Substitutions in a minibinder against a Streptomyces methyltransferase

A tryptophan in a loop, flanked by a phenylalanine and a methionine, marks this site on a class I SAM-dependent methyltransferase from Streptomyces. Nothing here comes from a binding experiment: structures and outcomes alike are computed.

Target: MWIPERIGAVARCRARPKMSQILCIASRHIASARLGVLDVGAGTGRVTLMSLLESRVGVHAVEPARAMRAPLMTRLASLPAELRERVTVHPQTLEEAELRDVADVAICHNTIACLAPAERRALWPALAQALVPGGSLLLQLPPAHLPDDETERDFPLREHTETFWMWPASRAAMISDLAEHGFALLPGGADPAVLAMTLTLRDSSPEQYE

Starting 72-residue minibinder: MLPVDSLRIKKDQESFKNKSDKQIKKIARRFLKKFGLIEVDKNNKVKIKVYRDKDTGYPDEIIVFIYDEDDE

Modelled complex:
């Protein structure tokens, strides 16, 4: 049974499965990637490195925070040249990077919970733009024990009465929002902590493109 | 030494603008522990860093770096 507080933090990785559930699921998709892997919110490079080692495609590491990019760049600099040349680091948000059709696998690890609702809404179309039709999107959900966000947006800490640090998310609401941008659930996507979605393939509707 | 994982914490700027880094780190650890986002044990080393806006001096980002115990 999934425990709602599972996140890509070390506590989750060491307390339950040896890897967080999103990383286990992502590994299978990364191994099958044929165009590119997009690591949204790359941080210090855990998913980026995994993607370079487990695939043969280019990897787009998107990370706007300099403090995260410093150890990321150090990690990449220590790699053999054939791995380093497959990674591109984007120092912007995904929407600012304006990536188009660069990947068939996109991964949001330890990213979504830190985005306010408006920031999430900007992310969805950027993901749809960056992925090709038929591509996969894997999202780690915020902890389920946070209140349902259909009635609240910010979550204060009781001891300090501050609006704080993670926004909850209704799984159903996120599926609905992503569906408005062309995403559908992948078969077997019943994992409570992970959304596995695919960008639906358009069959050639010119009025949609122009 | 490189962290094995990381986490960014979005903050309420108004609540934290007058707090020291030490105070912010203490609050962040309680938050992370309360919601099960980190496990407090001796197998991992967790460092929390507070990054401040150069112009205002207010906290801008709070980043959690997670290190394997064996990566000293």
């Amino acid at each position: 049974m999934w425990i709602p507080e599972r996140i890509g933090a070390v506590a989750r990785c060491r307390a339950r499965p040896k890897m967080s559930q999103i990383l286990c699921i992502a590994s299978r998709h990364i191994a099958s990637a044929r165009l590119g892997v997009l690591d949204v919110g790359a941080g210090t490079g855990r998913v980026t490195l995994m993607s370079l080692l487990e695939s043969r495609v280019g990897v787009h590491a998107v990370e706007p925070a300099r403090a995260m990019r410093a150890p990321l760049m150090t990690r990449l600099a220590s790699l053999p040249a054939e791995l380093r040349e497959r990674v591109t680091v984007h120092p912007q948000t995904l929407e600012e990077a304006e990536l188009r059709d660069v990947a068939d696998v996109a991964i949001c690890h330890n990213t979504i919970a830190c985005l306010a609702p408006a920031e999430r809404r900007a992310l969805w179309p950027a993901l749809a733009q960056a992925l090709v039709p038929g591509g996969s999107l894997l999202l780690q959900l915020p902890p389920a024990h946070l209140p349902d966000d259909e009635t609240e947006r910010d979550f204060p800490l009781r001891e300090h009465t501050e609006t704080f640090w993670m926004w909850p998310a209704s799984r159903a609401a996120m599926i609905s929002d992503l569906a408005e941008h062309g995403f559908a659930l992948l078969p077997g996507g019943a994992d409570p902590a992970v959304l596995a979605m695919t960008l639906t393939l358009r069959d050639s509707s010119p009025e949609q493109y122009e | 030494m490189l962290p094995v994982d990381s986490l960014r914490i979005k903050k309420d700027q108004e609540s934290f603008k007058n707090k020291s880094d030490k105070q912010i780190k203490k609050i962040a650890r309680r938050f992370l522990k309360k919601f099960g986002l980190i496990e407090v044990d001796k197998n991992n080393k967790v460092k929390i860093k507070v990054y401040r806006d150069k112009d205002t001096g207010y906290p801008d980002e709070i980043i959690v770096f997670i290190y394997d115990e064996d990566d000293e």

Each design is compared with the parent, the best design so far. Substitutions always refer to the binder.

Problem 1. The binder's loop residue Pro3 lies against the target's Thr44 and Pro71, with a backbone hydrogen bond to Arg75; its strand residue Asn44 has no steady contact. True or false: P3W with N44Q weakens predicted binding.

Solution. False, it strengthens it, and this design becomes the parent. Trp3 keeps proline's contacts, adds a hydrogen bond to target Thr44 and rests against Arg75. The pose shifts, and binder Leu2 leaves the target's helix. Since Gln44 still has no steady contact, the broad indole ring is the likelier cause, though it is not tested alone.

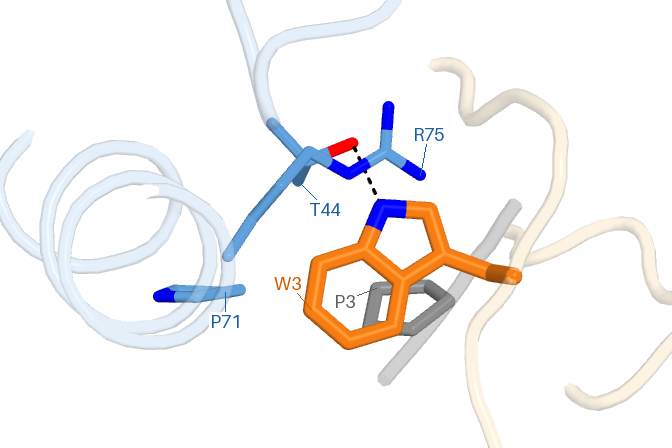
P3W, with the old side chain gray, the new one orange, and target Thr44, Pro71 and Arg75 blue. Each close-up shows one of several predicted models, with close polar atoms joined by dashes; the text goes by what most predictions agree on, which may be fewer bonds.

Problem 2. Binder Trp3 covers target Thr44, Pro71 and Arg75, while Asp5, in the binder's first strand, forms a salt bridge with target Arg46. Is the W3K, D5K variant worth pursuing for binding?

Solution. No, it is predicted to bind far worse, with no reliable placement on the target. Both lysines bring positive charge toward arginines, so repulsion may compound the loss of the ring and salt bridge.

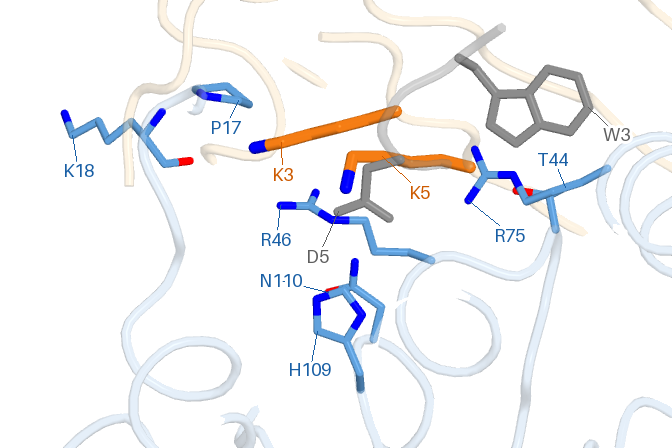
W3K and D5K laid onto the parent's pose, near target Thr44, Arg46 and Arg75.

Problem 3. Binder Asp5 pairs with target Arg46, and the binder's loop residue Leu37 touches target Met166. Up, down, or flat: predicted binding after D5Q and L37V?

Solution. Far down, and the binder's position becomes uncertain. Glutamine lacks the charge for a salt bridge, and valine has less reach than leucine; either could be responsible.

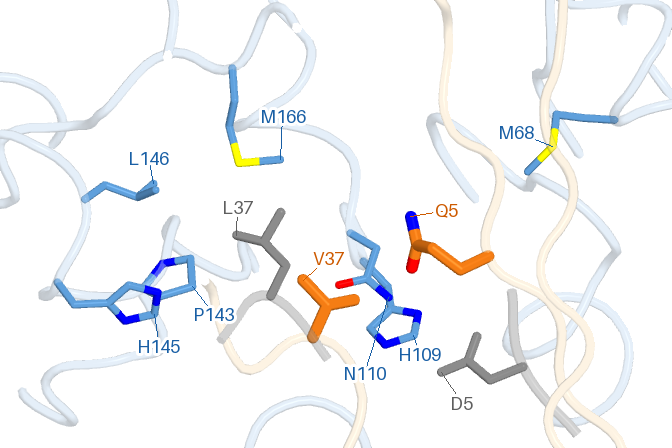
D5Q and L37V laid onto the parent's pose, near target Asn110, Pro143 and Met166.

Problem 4. Binder Trp3 and Asp5 meet the target's Arg75 and Arg46, respectively. True or false: W3P with D5L makes a weaker binder in the model.

Solution. True, far weaker, with no dependable pose. Proline is tolerated in the starting design, so suspicion falls on replacing the acid with leucine. Every replacement of Asp5 so far fares badly, although always alongside another substitution.

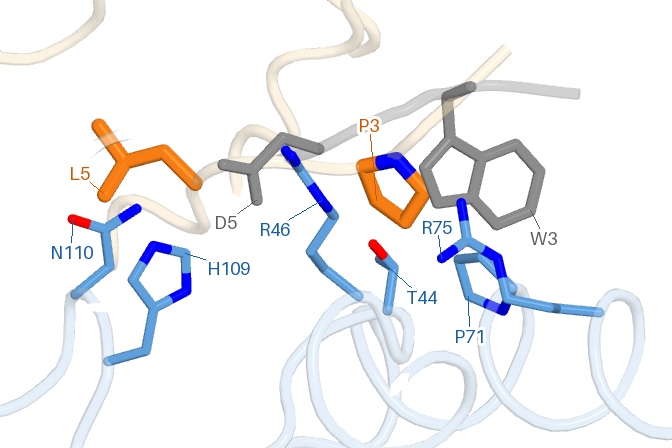
W3P and D5L laid onto the parent's pose, near target Thr44, Arg46, Pro71 and Arg75.

Problem 5. Ile9, in the binder's first strand, touches target Phe164, and its loop residue Glu39 forms a salt bridge with target Lys18. Is the I9V, E39H variant worth pursuing?

Solution. No, predicted binding is far worse and no convincing complex emerges. Valine offers less nonpolar surface and histidine removes the negative charge, but their effects cannot be separated.

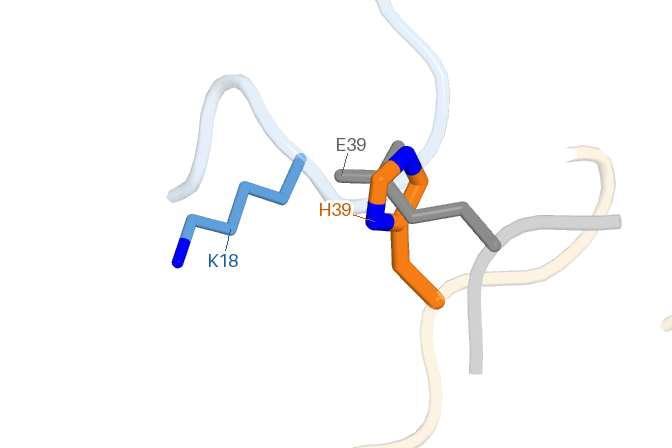
E39H beside target Lys18.

Problem 6. Ile27, in the binder's second helix, sits against target Glu162 and Phe164; binder Glu39 pairs with target Lys18. Up, down, or flat: modelled binding after I27W and E39I?

Solution. Sharply down, with the placement unresolved. Tryptophan may be too bulky for isoleucine's niche, and Ile39 cannot form a salt bridge.

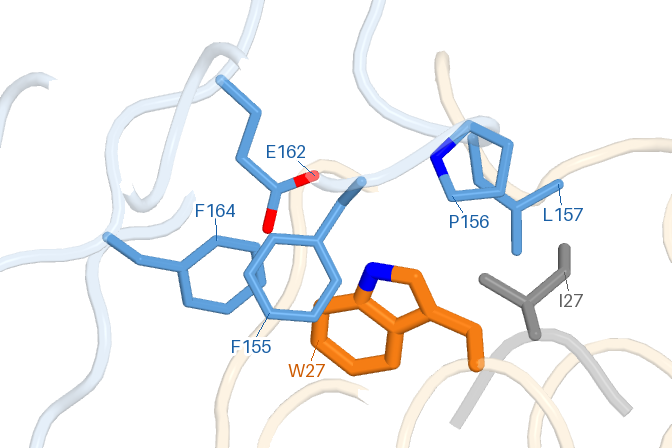
I27W among target Leu157, Glu162 and Phe164.

Problem 7. Binder Trp3 lies across target Thr44, Pro71 and Arg75, and Phe16, in the binder's first helix, touches target Glu162 and Phe164. True or false: W3R with F16Y lowers predicted affinity.

Solution. True, and by a large margin; the model cannot place the binder with confidence. Like lysine, arginine at position 3 may repel target Arg75. Tyrosine's hydroxyl could also fit poorly in a nonpolar contact.

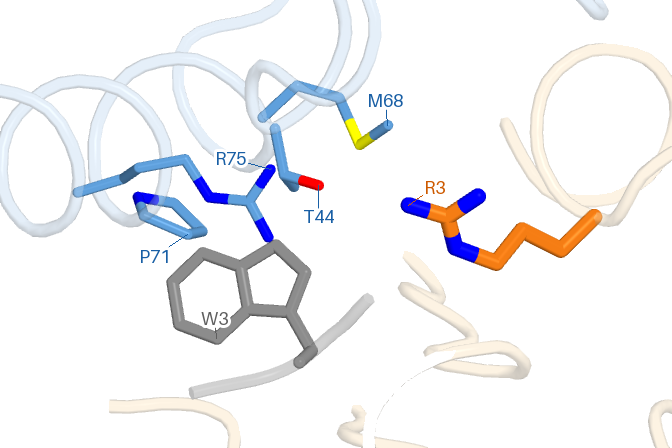
W3R laid onto the parent's pose, near target Thr44, Pro71 and Arg75.

Problem 8. The binder's loop residue Asp12 touches target Thr163 and Trp165, making a backbone hydrogen bond with Thr163. Asp68, in its third strand, has no steady contact. Is the D12T, D68S variant worth pursuing?

Solution. No, it is expected to bind far worse and has no trustworthy pose. Branched threonine might distort the loop that presents the backbone bond, but the contacts do not settle this.

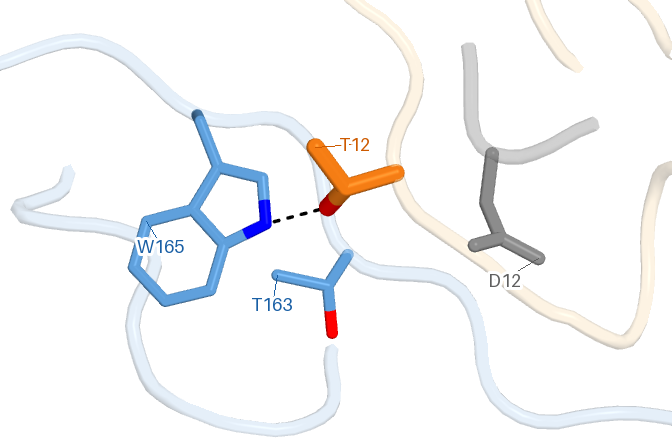
D12T beside target Thr163 and Trp165.

Problem 9. Arg30, in the binder's second helix, forms a salt bridge with target Glu159, and Ile62, in its third strand, touches target Phe164. Up, down, or flat: predicted binding after R30H and I62V?

Solution. Down by a long way, with the pose in doubt. Histidine is shorter than arginine and mostly neutral, so it probably pairs poorly with glutamate; valine may also loosen the fit around Phe164.

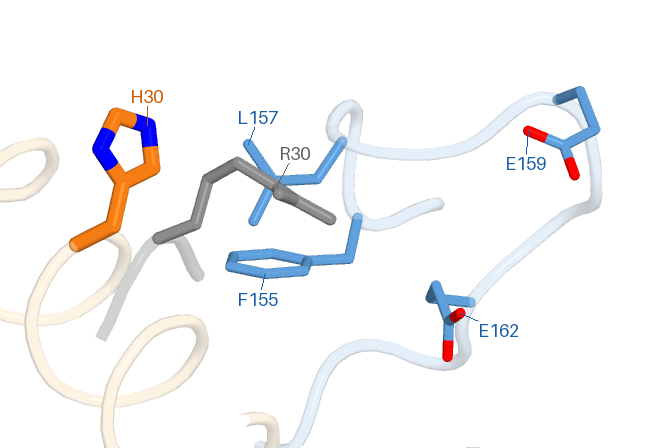
R30H near target Leu157, Glu159 and Glu162.

Problem 10. Lys34, in the binder's second helix, grazes target Arg158 and Glu159, while binder Glu39 pairs with target Lys18. True or false: K34R with E39Y weakens computed binding.

Solution. False; it hardly changes, and the parent stays. In a shifted pose, Arg34 brushes target Pro156 and Tyr39 rests against target Asn110, which binder Leu7 leaves. The Lys18 salt bridge therefore seems dispensable, at least with tyrosine's contact in exchange. This turns some suspicion toward I9V and I27W in the earlier designs.

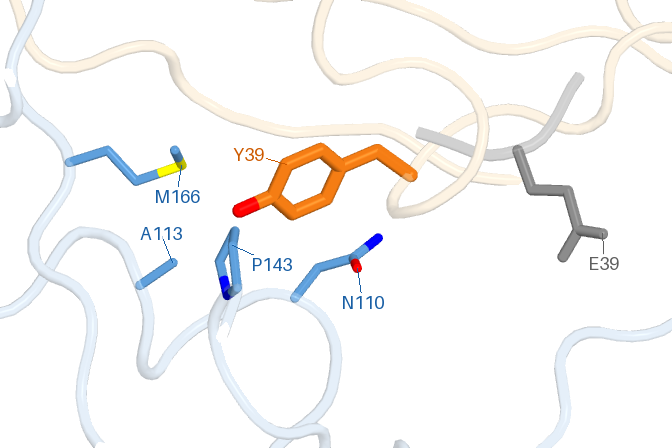
E39Y, with the parent laid onto the new pose, near target Asn110, Pro143 and Met166.

Problem 11. The binder's loop residue Asp41 touches target Lys18, and Phe65, in its third strand, touches target Thr44 and Pro71. Is the D41S, F65H variant worth pursuing?

Solution. No, predicted binding falls steeply and no clear pose remains. The smaller, more polar histidine may suit this patch less well, while serine removes an acid near a lysine.

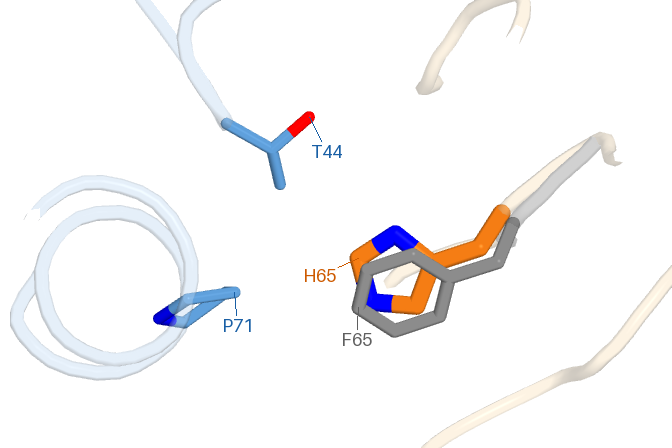
F65H beside target Thr44 and Pro71.

Problem 12. In the binder's loops, Leu2 just reaches target Ser78 and Lys11 lies against target Phe164. Up, down, or flat: predicted binding after L2I and K11L?

Solution. Far up, and this design becomes the parent. Leu11 keeps the Phe164 contact and adds a backbone hydrogen bond to target Trp165, whereas Ile2 only skims target Arg75. As the pose shifts, binder Ile9 reaches target Met166, and binder Ile27 and Arg30 settle against target Glu159; binder Phe65 leaves target Thr44. A nonpolar side chain beside the aromatic ring plausibly explains the gain, though K11L is not isolated.

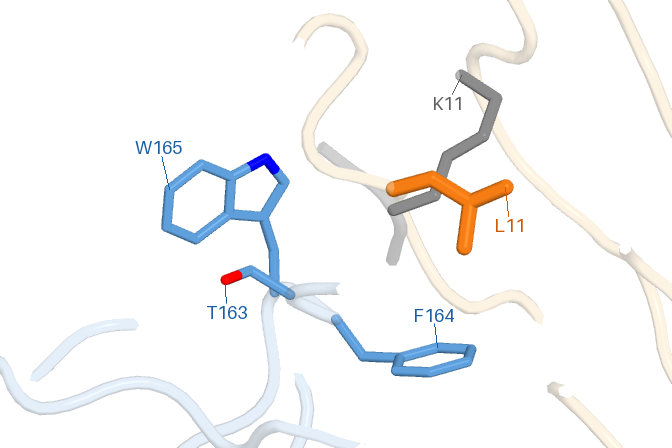
K11L beside target Thr163, Phe164 and Trp165.

Problem 13. Phe35, in the binder's second helix, contacts target Ala144 and Leu157; Glu61, in its third strand, grazes target Ala67. True or false: F35E with E61W makes a weaker predicted binder.

Solution. True, far weaker. The pose shifts, leaving Glu35 against target Val132 and the like-charged Asp101, and Trp61 without a steady partner. Binder Trp3 no longer rests against target Arg75, and binder Ser6 loses target Thr44. A charge probably suits the nonpolar patch of Ala144 and Leu157 poorly.

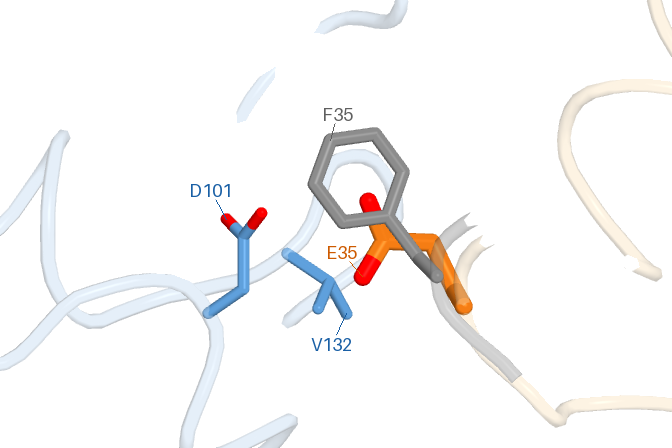
F35E, with the parent laid onto the new pose, near target Asp101 and Val132.

Problem 14. In the binder's second helix, Ile27 touches target Glu159, Glu162 and Phe164, while Phe31 spans target Leu157, Arg158, Glu159, Phe164 and Met166. Is the I27N, F31I variant worth pursuing?

Solution. No, it binds far worse in the model. The pose shifts: Asn27 hydrogen-bonds to Glu162 but leaves Glu159 and Phe164, and Ile31 keeps only Leu157 and Phe164. Binder Lys34 also loses its hydrogen bond to the backbone of target Arg158. New polar bonds apparently cannot repay the lost packing.

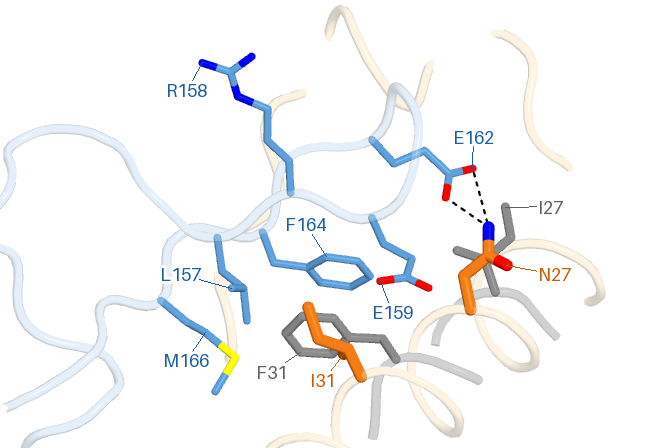
F31I and I27N among target Leu157, Arg158, Glu159, Glu162, Phe164 and Met166.

Problem 15. Binder Phe31 reaches from target Leu157 across to Phe164 and Met166, and binder Gln44 has no steady contact. Up, down, or flat: predicted binding after F31L and Q44V?

Solution. Far down. Leu31 touches only Phe164, and Val44 remains without a steady partner. The hydrogen bonds from binder Leu11 to target Trp165 and from binder Lys34 to target Arg158 disappear. Like isoleucine, leucine seems unable to cover what the flat ring covers, although an indirect effect of Q44V remains possible.

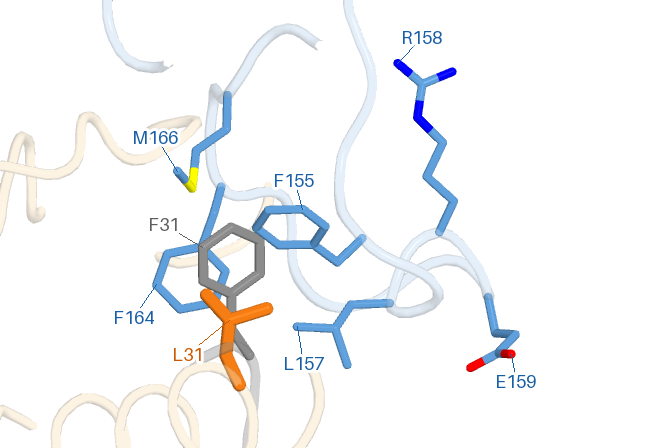
F31L among target Leu157, Arg158, Glu159, Phe164 and Met166.

The best design overall is that of Problem 12, carrying L2I, P3W, K11L and N44Q. It has a confidently modelled interface and is predicted to bind far better than the start.

Final design: MIWVDSLRIKLDQESFKNKSDKQIKKIARRFLKKFGLIEVDKNQKVKIKVYRDKDTGYPDEIIVFIYDEDDE

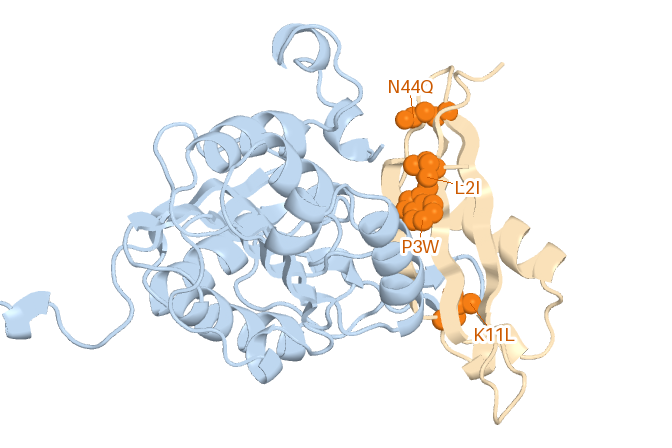
The whole final complex, with the target pale blue, the binder pale orange, and side chains that differ from the start as orange spheres.

Because substitutions come in pairs, preferences at single positions are inferences. The predictions favor a nonpolar cluster around target Phe164, built from binder Ile9, Leu11, Phe16, Ile27 and Phe31, with Phe35 and Leu37 extending it toward target Ala144 and Pro143. Binder residues 10 to 12 add backbone hydrogen bonds to target Thr163 and Trp165. Elsewhere they favor tryptophan at binder position 3 against target Thr44, Pro71 and Arg75, an acid at 5 for target Arg46, and a long basic side chain at 30 for target Glu159. They disfavor positive charge at 3 or 5, aliphatic replacements for the ring at 31, much greater bulk or polarity at 27, and an acid at 35.